Q: The target is a DUF6285 domain-containing protein from Comamonadaceae. Its sequence: MTVFVPDMPDLIRATVDYLEQDLLPTLTGYQRFHTHVGVNVLHIVLRQLTQGEALQAQEWLRLRELLDSQDALAELNRQLADALDDGSLPLDAPGLVPHLRATLHGALQINNPQWTVGHEPTAA

The starting minibinder: MLEGLSLEEIERIFERNLHRFSPEWRRIMRRVLRRAEDDPDRFLEVVAELVLLMVEAGYGPPFDLE

Co-folded model of the target and the binder:
């Protein structure tokens, strides 16, 4: 028999499923509120584990094109900061603002995806 | 949109939320804000949008609790 060890997203998903489906409906008041907060935090971790690498790859591809450089992501971000500081990349350069926006939307997808789903309606 | 916010107000919101982000991102956005200070008529709306997105991404949004 081969021992199979589930990967980290599978472990998190199993825990979240129990907390959401089995535990949360039995709770009220203070315990329900805090369990719901914990479940939301675990969903953030799960999205980071499952989506984070793809978002970093997309960030890297945009930066390579913007800076015409094939360095590692951390170096590209340093180059971006330097180019903004010395003015060699103007703020209206094609692709810069779209890149910044896309990077922040990726962060929203991990931390707060409800914001990105059609924008919450304005309060009347 | 975020009418009525000055660049100074946007900078205060940015600084209040910086701790939620990586050092690399902090450096980039500081430079974006400094470049926007040189031409705020052109860049105020863009910077306001980016800082709003930062706030919303940092933790889940304080705005949703309104």
């Amino acid at each position: 028999m081969t021992v199979f060890v589930p990967d980290m997203p599978d472990l998190i998903r199993a825990t979240v499923d129990y907390l959401e489906q089995d535990l949360l409906p039995t709770l009220t008041g203070y315990q329900r509120f805090h369990t719901h907060v914990g479940v939301n935090v675990l969903h953030i971790v799960l999205r980071q584990l499952t989506q984070g690498e793809a978002l970093q790859a997309q960030e890297w591809l945009r930066l390579r094109e913007l800076l015409d450089s094939q360095d590692a992501l951390a170096e590209l971000n340093r180059q971006l900061a330097d180019a903004l500081d010395d003015g060699s990349l103007p703020l209206d350069a094609p692709g810069l603002v779209p890149h910044l926006r896309a990077t922040l939307h990726g962060a929203l997808q991990i931390n707060n995806p409800q914001w990105t789903v059609g924008h919450e309606p304005t309060a009347a | 949109m975020l009418e009525g916010l000055s660049l100074e107000e946007i900078e205060r919101i940015f600084e209040r939320n910086l701790h939620r982000f990586s050092p690399e991102w902090r450096r980039i956005m500081r430079r974006v804000l400094r470049r926007a200070e040189d031409d705020p008529d052109r860049f105020l709306e863009v910077v306001a949008e980016l800082v709003l997105l930062m706030v919303e991404a940092g933790y889940g949004p304080p705005f949703d609790l309104e």

A: All structures and effects on binding here are computed estimates, untested by experiment.

Q: What happens with Glu24 to Asp and Ala57 to Glu in the binder?

A: This variant is predicted to bind more weakly than the starting design, which remains our reference. Asp24 shifts from the target's Ala74 to its Asn77 and Arg78. Ala57 sits against target Ala107 and Leu108, whereas Glu57 finds no lasting partner, plausibly because a charge suits that nonpolar patch poorly.

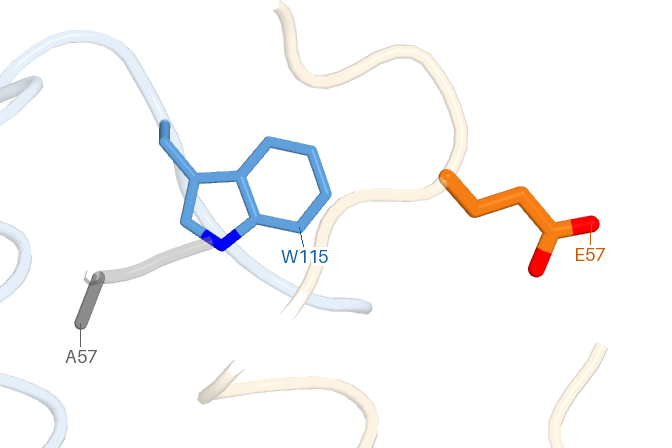
Ala57 to Glu near target Trp115, with the old binder laid onto the new pose, the old side chain gray, the new one orange and target residues blue. The close-ups each come from a single predicted structure, whose polar contacts are dashed; the text counts only contacts that most of the models share.

Q: And Leu53 to Ala with Ala57 to Met, both in the binder's third helix?

A: Predicted binding is much weaker. Leu53 rests on the target's Leu104 and His105, while alanine only grazes target Leu108. Met57 keeps target Leu108 but loses Ala107. The pair probably gives up nonpolar contact that the longer methionine cannot replace.

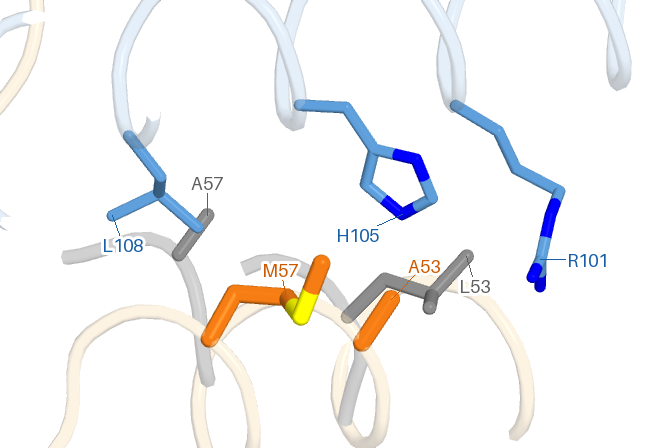
Leu53 to Ala and Ala57 to Met near target Arg101, His105 and Leu108, with the old binder laid onto the new pose.

Q: What about Glu24 to Leu, Val46 to Tyr and Glu49 to Ala?

A: Together they are predicted to bind far more weakly. Ala49 cannot form glutamate's salt bridge to the target's Arg101. Tyr46 still meets target Val97, and Leu24 moves from target Ala74 to Asn77 and Arg78. The lost charge pair and the bulky tyrosine are both plausible causes.

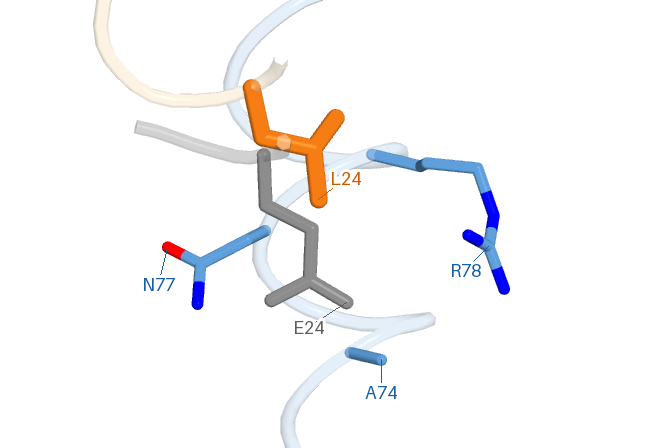
Glu24 to Leu beside target Ala74, Asn77 and Arg78.

Q: Suppose Ile28 goes to Pro and Leu50 to Ile?

A: Much weaker binding is predicted, with no reliable placement of the binder. In the reference, Ile28 lies against target Asn77, Leu80 and Ala81, and Leu50 against target Leu100, Arg101 and Leu104. Proline may disrupt the binder's second helix, and isoleucine's branching may fit poorly in the third.

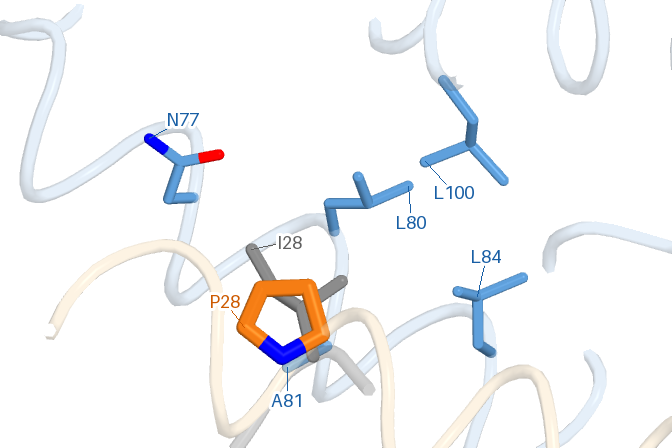
Ile28 to Pro among target Asn77, Leu80, Ala81, Leu84 and Leu100.

Q: How do Arg31 to Lys and Glu49 to Ser fare?

A: The pair is predicted to bind more weakly. Lys31 preserves the salt bridge to target Asp85, while Ser49 replaces the one to target Arg101 with a hydrogen bond, which may hold less well. The binder's Val32 and Phe43 also lose touch with target Leu91.

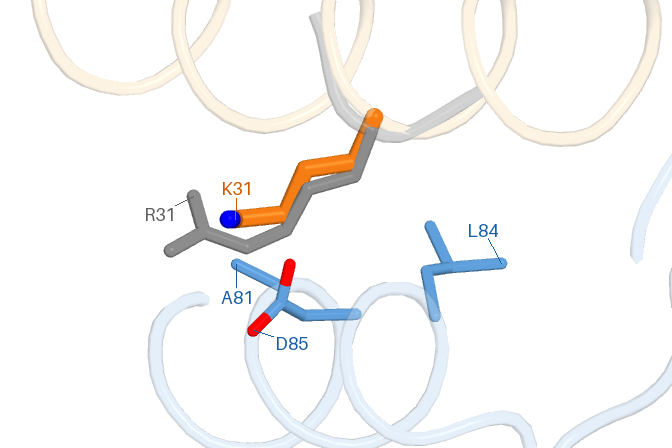
Arg31 to Lys beside target Ala81, Leu84 and Asp85.

Q: What do Ile28 to Val and Ala57 to Leu do?

A: They weaken predicted binding. The shorter Val28 retains target Leu80 and Ala81 but no longer reaches Asn77. Leu57 adds target Asn111 to Ala107 and Leu108, so a wider reach there is not enough to make this pair favorable.

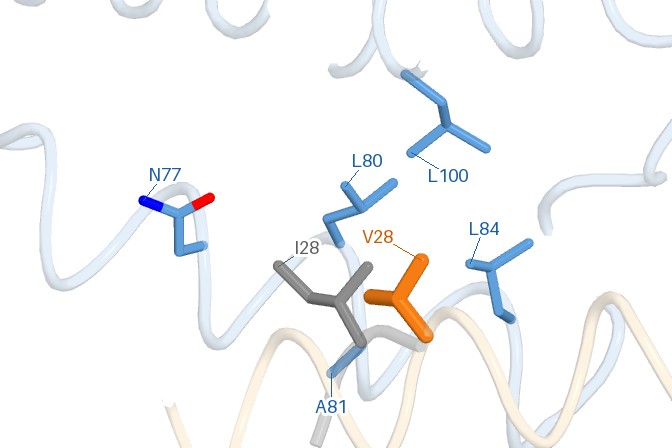
Ile28 to Val among target Asn77, Leu80, Ala81, Leu84 and Leu100.

Q: And Ala36 to Lys with Arg42 to His?

A: This variant is expected to bind much more weakly. His42 loses arginine's salt bridge to target Asp92, and Lys36 loses alanine's faint contact with target Leu91. The binder's Val32 and Phe43 leave that leucine too, suggesting a looser hold on the whole target loop.

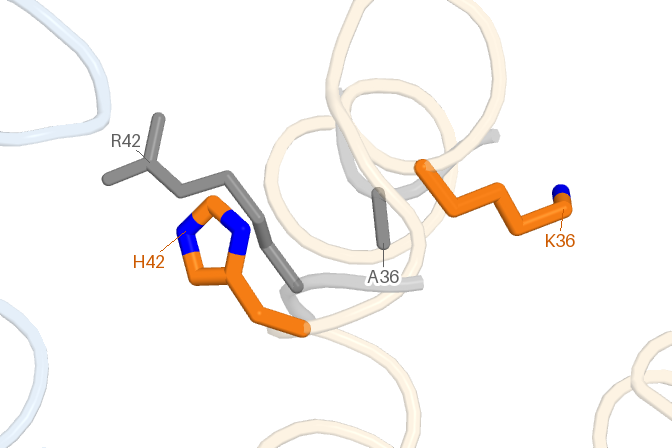
Arg42 to His and Ala36 to Lys, with the old binder laid onto the new pose and no target residue near enough to draw.

Q: What about Arg27 to Asn, Glu56 to Gly and Gly60 to Pro?

A: These are predicted to bind more tightly, and all carry into the new reference. Gly56 trades glutamate's contact with target Trp115 for a backbone hydrogen bond to target Asn112. Pro60 settles against target Ile44, and its ring may also stiffen the binder's loop. Position 27 stays marginal, brushing target Ala81 instead of Arg78. No swap can be credited alone.

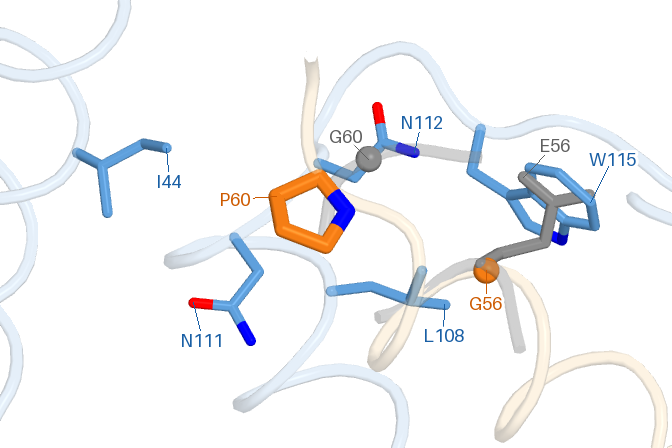
Glu56 to Gly and Gly60 to Pro near target Ile44, Leu108, Asn111, Asn112 and Trp115.

Q: How about Val32 to Ile and Arg35 to Lys, in the second helix?

A: Predicted binding falls far below that of the new reference. Both positions touch the target's Leu91 before and after, so the contacts do not explain the drop.

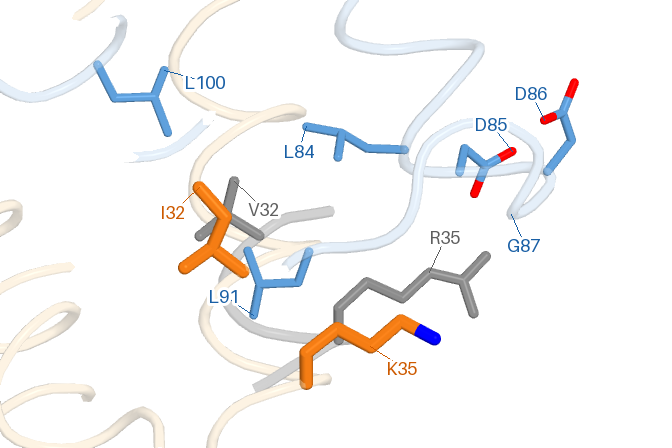
Val32 to Ile and Arg35 to Lys near target Leu84, Asp85 and Leu91.

Q: And Arg42 to Lys with Phe43 to Leu?

A: The variant is predicted to bind much more weakly. Lys42 keeps the positive charge but not the salt bridge to target Asp92, perhaps lacking arginine's reach and broad tip. Leu43 retains target Leu91 but also lets go of Asp92.

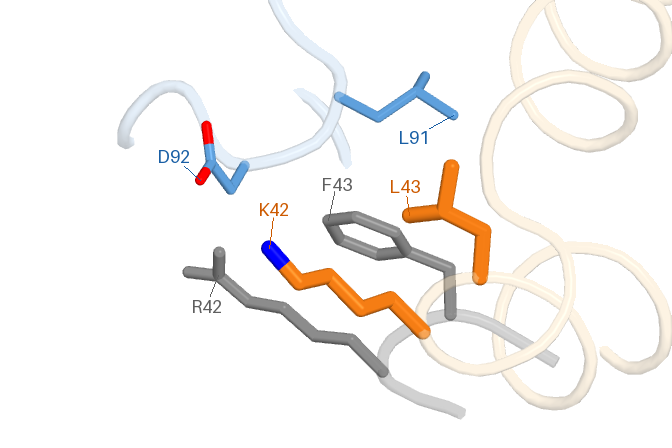
Arg42 to Lys and Phe43 to Leu beside target Leu91 and Asp92.

Q: What comes of Arg31 to His and Ala57 to Tyr?

A: Weaker binding is predicted. His31 still touches target Leu84 and Asp85 but, being shorter and mostly neutral, forms no salt bridge. Tyr57 loses target Leu108 and the backbone hydrogen bond that Ala57 now makes to target Asn111. Either swap could be responsible.

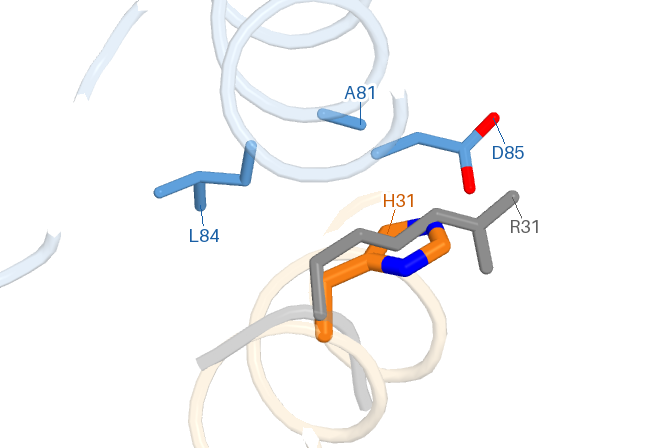
Arg31 to His beside target Ala81, Leu84 and Asp85.

Q: What if Arg31 to Lys is paired with Gly56 to Met?

A: Predicted binding is about the same, and the reference stays. Lys31 maintains the salt bridge to target Asp85. Met56 keeps the backbone hydrogen bond to target Asn112 and adds contact with target Trp115, so that bond does not require glycine. The tolerance for lysine also hints that Ser49 was the problem in the earlier pairing.

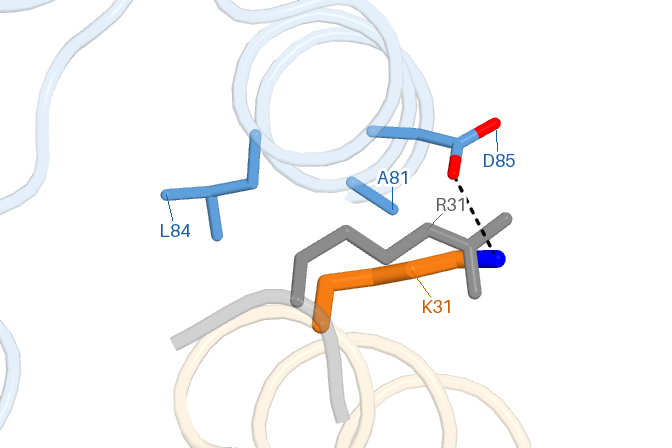
Arg31 to Lys with target Ala81, Leu84 and Asp85.

Q: And Pro62 to Tyr with Asp64 to Glu, in the binder's tail?

A: There is essentially no change in predicted binding, so neither is kept. Tyr62 leans on target Val37, which proline only skims, while neither acid at position 64 engages the target.

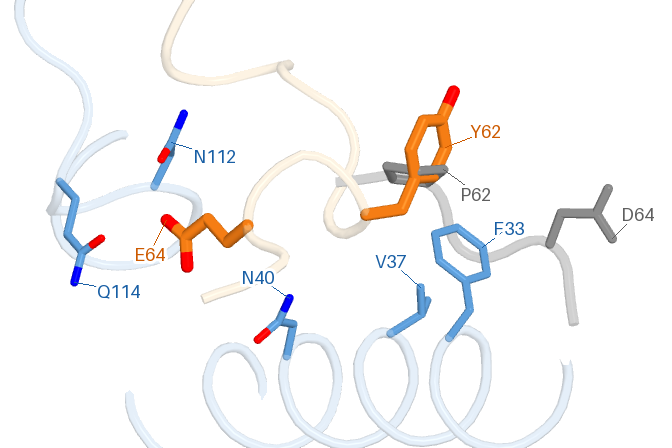
Pro62 to Tyr and Asp64 to Glu near target Phe33, Val37, Asn40, Asn112 and Gln114.

Q: What about Val32 to Ile, Arg35 to Asn and Ala57 to Arg?

A: This combination is predicted to bind far more weakly, and its position on the target is uncertain. A long, charged arginine may not fit where alanine meets target Ala107 and Leu108. The other swaps alter residues facing target Leu91, and Ile32 recurs from an earlier large drop, though never on its own.

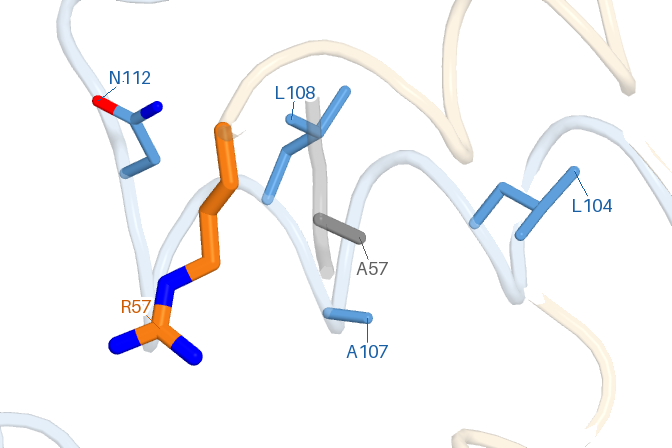
Ala57 to Arg near target Leu104, Ala107, Leu108 and Asn112, with the variant laid onto the reference's pose.

Q: How do Trp25 to Phe and Asp64 to Leu compare?

A: This variant is predicted to bind more tightly and becomes the reference. Leu64 reaches target Val41, a nonpolar partner that aspartate leaves unused. Phe25 keeps target Leu104 while giving up Leu100 and Thr103. The binder's Phe21 and Ala57 now also meet target Leu104, suggesting that the smaller ring lets neighbors close in.

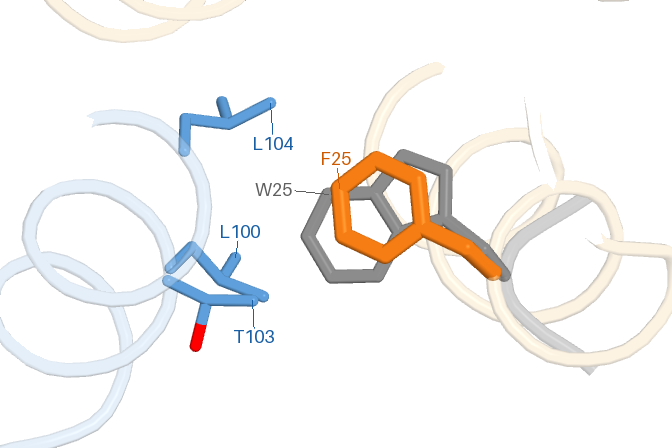
Trp25 to Phe beside target Leu100, Thr103 and Leu104.

Q: And Arg35 to Lys, Pro61 to Gly and Leu64 back to Asp?

A: Predicted binding weakens. Asp64 loses target Val41. Gly61 gives up proline's snug fit against target Ile44, Asn111 and Asn112 for a hydrogen bond to Asn111's backbone. Lys35 bonds to the backbone of target Leu84 but, unlike arginine, not Asp85. The result fits a useful role for the tail's nonpolar contacts, without isolating it.

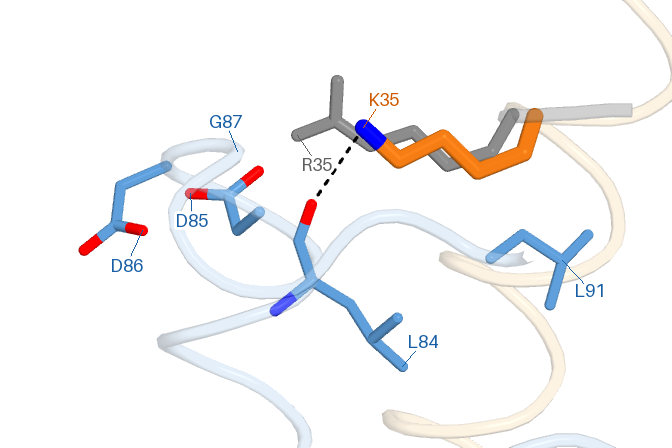
Arg35 to Lys near target Leu84, Asp85, Asp86, Gly87 and Leu91.

Q: What happens with Ile28 to Leu, Val46 to Met and Leu50 to Trp?

A: Far weaker binding is predicted, and no dependable arrangement emerges. The swaps stay nonpolar but reshape side chains facing target Leu80, Val97 and Leu100, among others. Crowding is a reasonable guess, particularly from tryptophan.

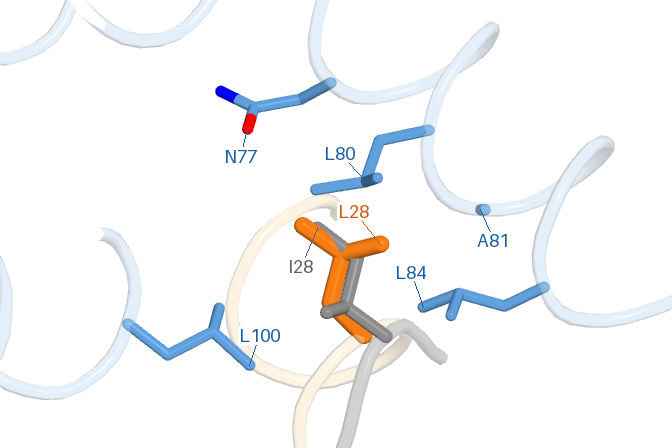
Ile28 to Leu among target Asn77, Leu80, Ala81, Leu84 and Leu100.

Q: And Arg35 to Ser, Phe43 to Trp and Glu66 to Arg?

A: Predicted binding holds roughly level, and the reference is retained. Ser35 still touches target Leu91 but loses the hydrogen bonds to the backbone of target Leu84 and Asp85. Trp43 covers target Leu91 and Asp92 as phenylalanine does, and Arg66 drops a glancing contact with target Phe33. Arg35's bonds seem dispensable, unless another swap compensates.

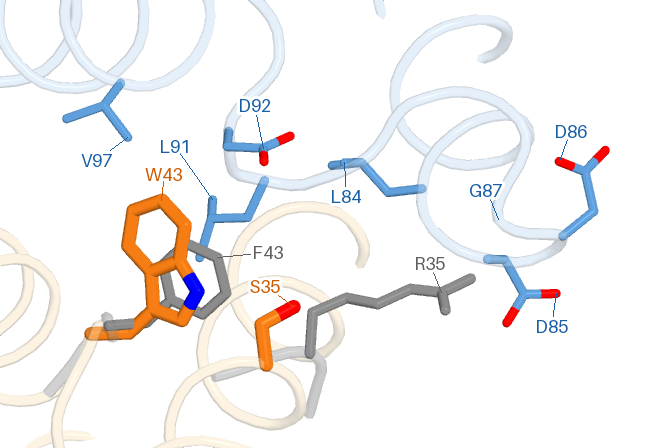
Arg35 to Ser and Phe43 to Trp near target Leu84, Asp85, Leu91, Asp92 and Val97.

Q: What about Met1 to Phe with Arg42 to Ile?

A: The pair is predicted to bind more weakly. Ile42 cannot form the salt bridge to target Asp92, and the binder's Phe43 loses both target Leu91 and Asp92. Phe1 drops only fleeting contacts with target Gly118 and Glu120, so position 42 is the likelier cause.

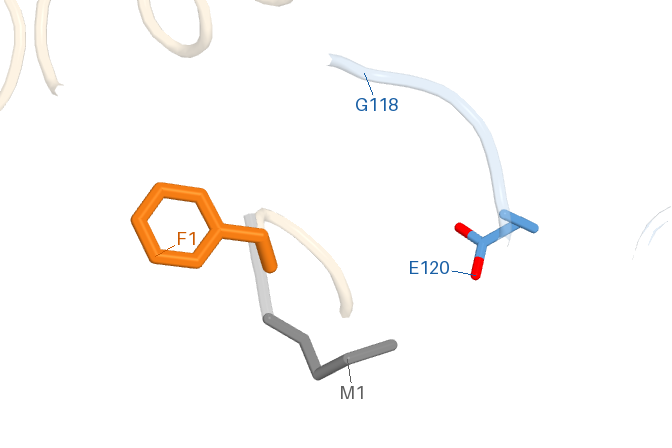
Met1 to Phe near target Gly118 and Glu120.

Q: Which design comes out best overall?

A: The one carrying Trp25 to Phe, Arg27 to Asn, Glu56 to Gly, Gly60 to Pro and Asp64 to Leu. It is predicted to bind much more tightly than the start, with a confidently modeled interface.

Its sequence: MLEGLSLEEIERIFERNLHRFSPEFRNIMRRVLRRAEDDPDRFLEVVAELVLLMVGAGYPPPFLLE

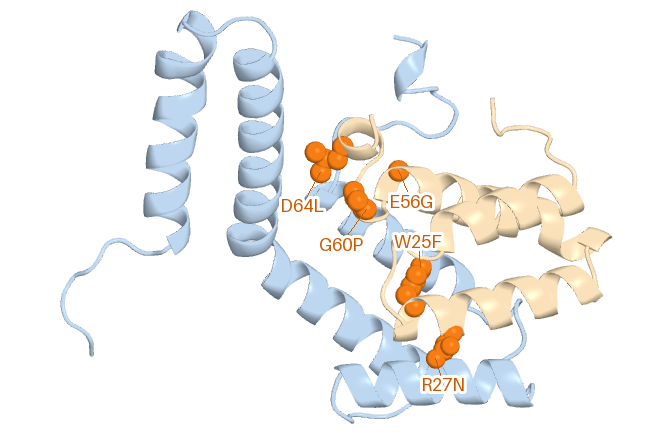
The whole final complex, with the target pale blue, the binder pale orange and side chains that differ from the start as orange spheres.

Q: What does this target want from a binder?

A: The predictions favor a closely fitted nonpolar center, though the swaps came in groups and individual roles are inferred. The binder's Phe21, Phe25, Leu50, Leu53, Met54 and Ala57 gather around target Leu104. Binder Ile28 meets target Leu80 and Ala81, Val46 meets target Val97, and Val32 and an aromatic residue at 43 cover target Leu91.

Around that center they favor complementary charges: arginine or lysine at 31 for target Asp85, arginine at 42 for target Asp92, and glutamate at 49 for target Arg101. In the binder's tail, they favor prolines at 60 and 61 near target Ile44, and leucine at 64 against target Val41.

They argue against breaking those salt bridges, enlarging Ala57, shrinking Leu53, or reshaping Ile28, Val32, Val46 and Leu50, even with similar side chains.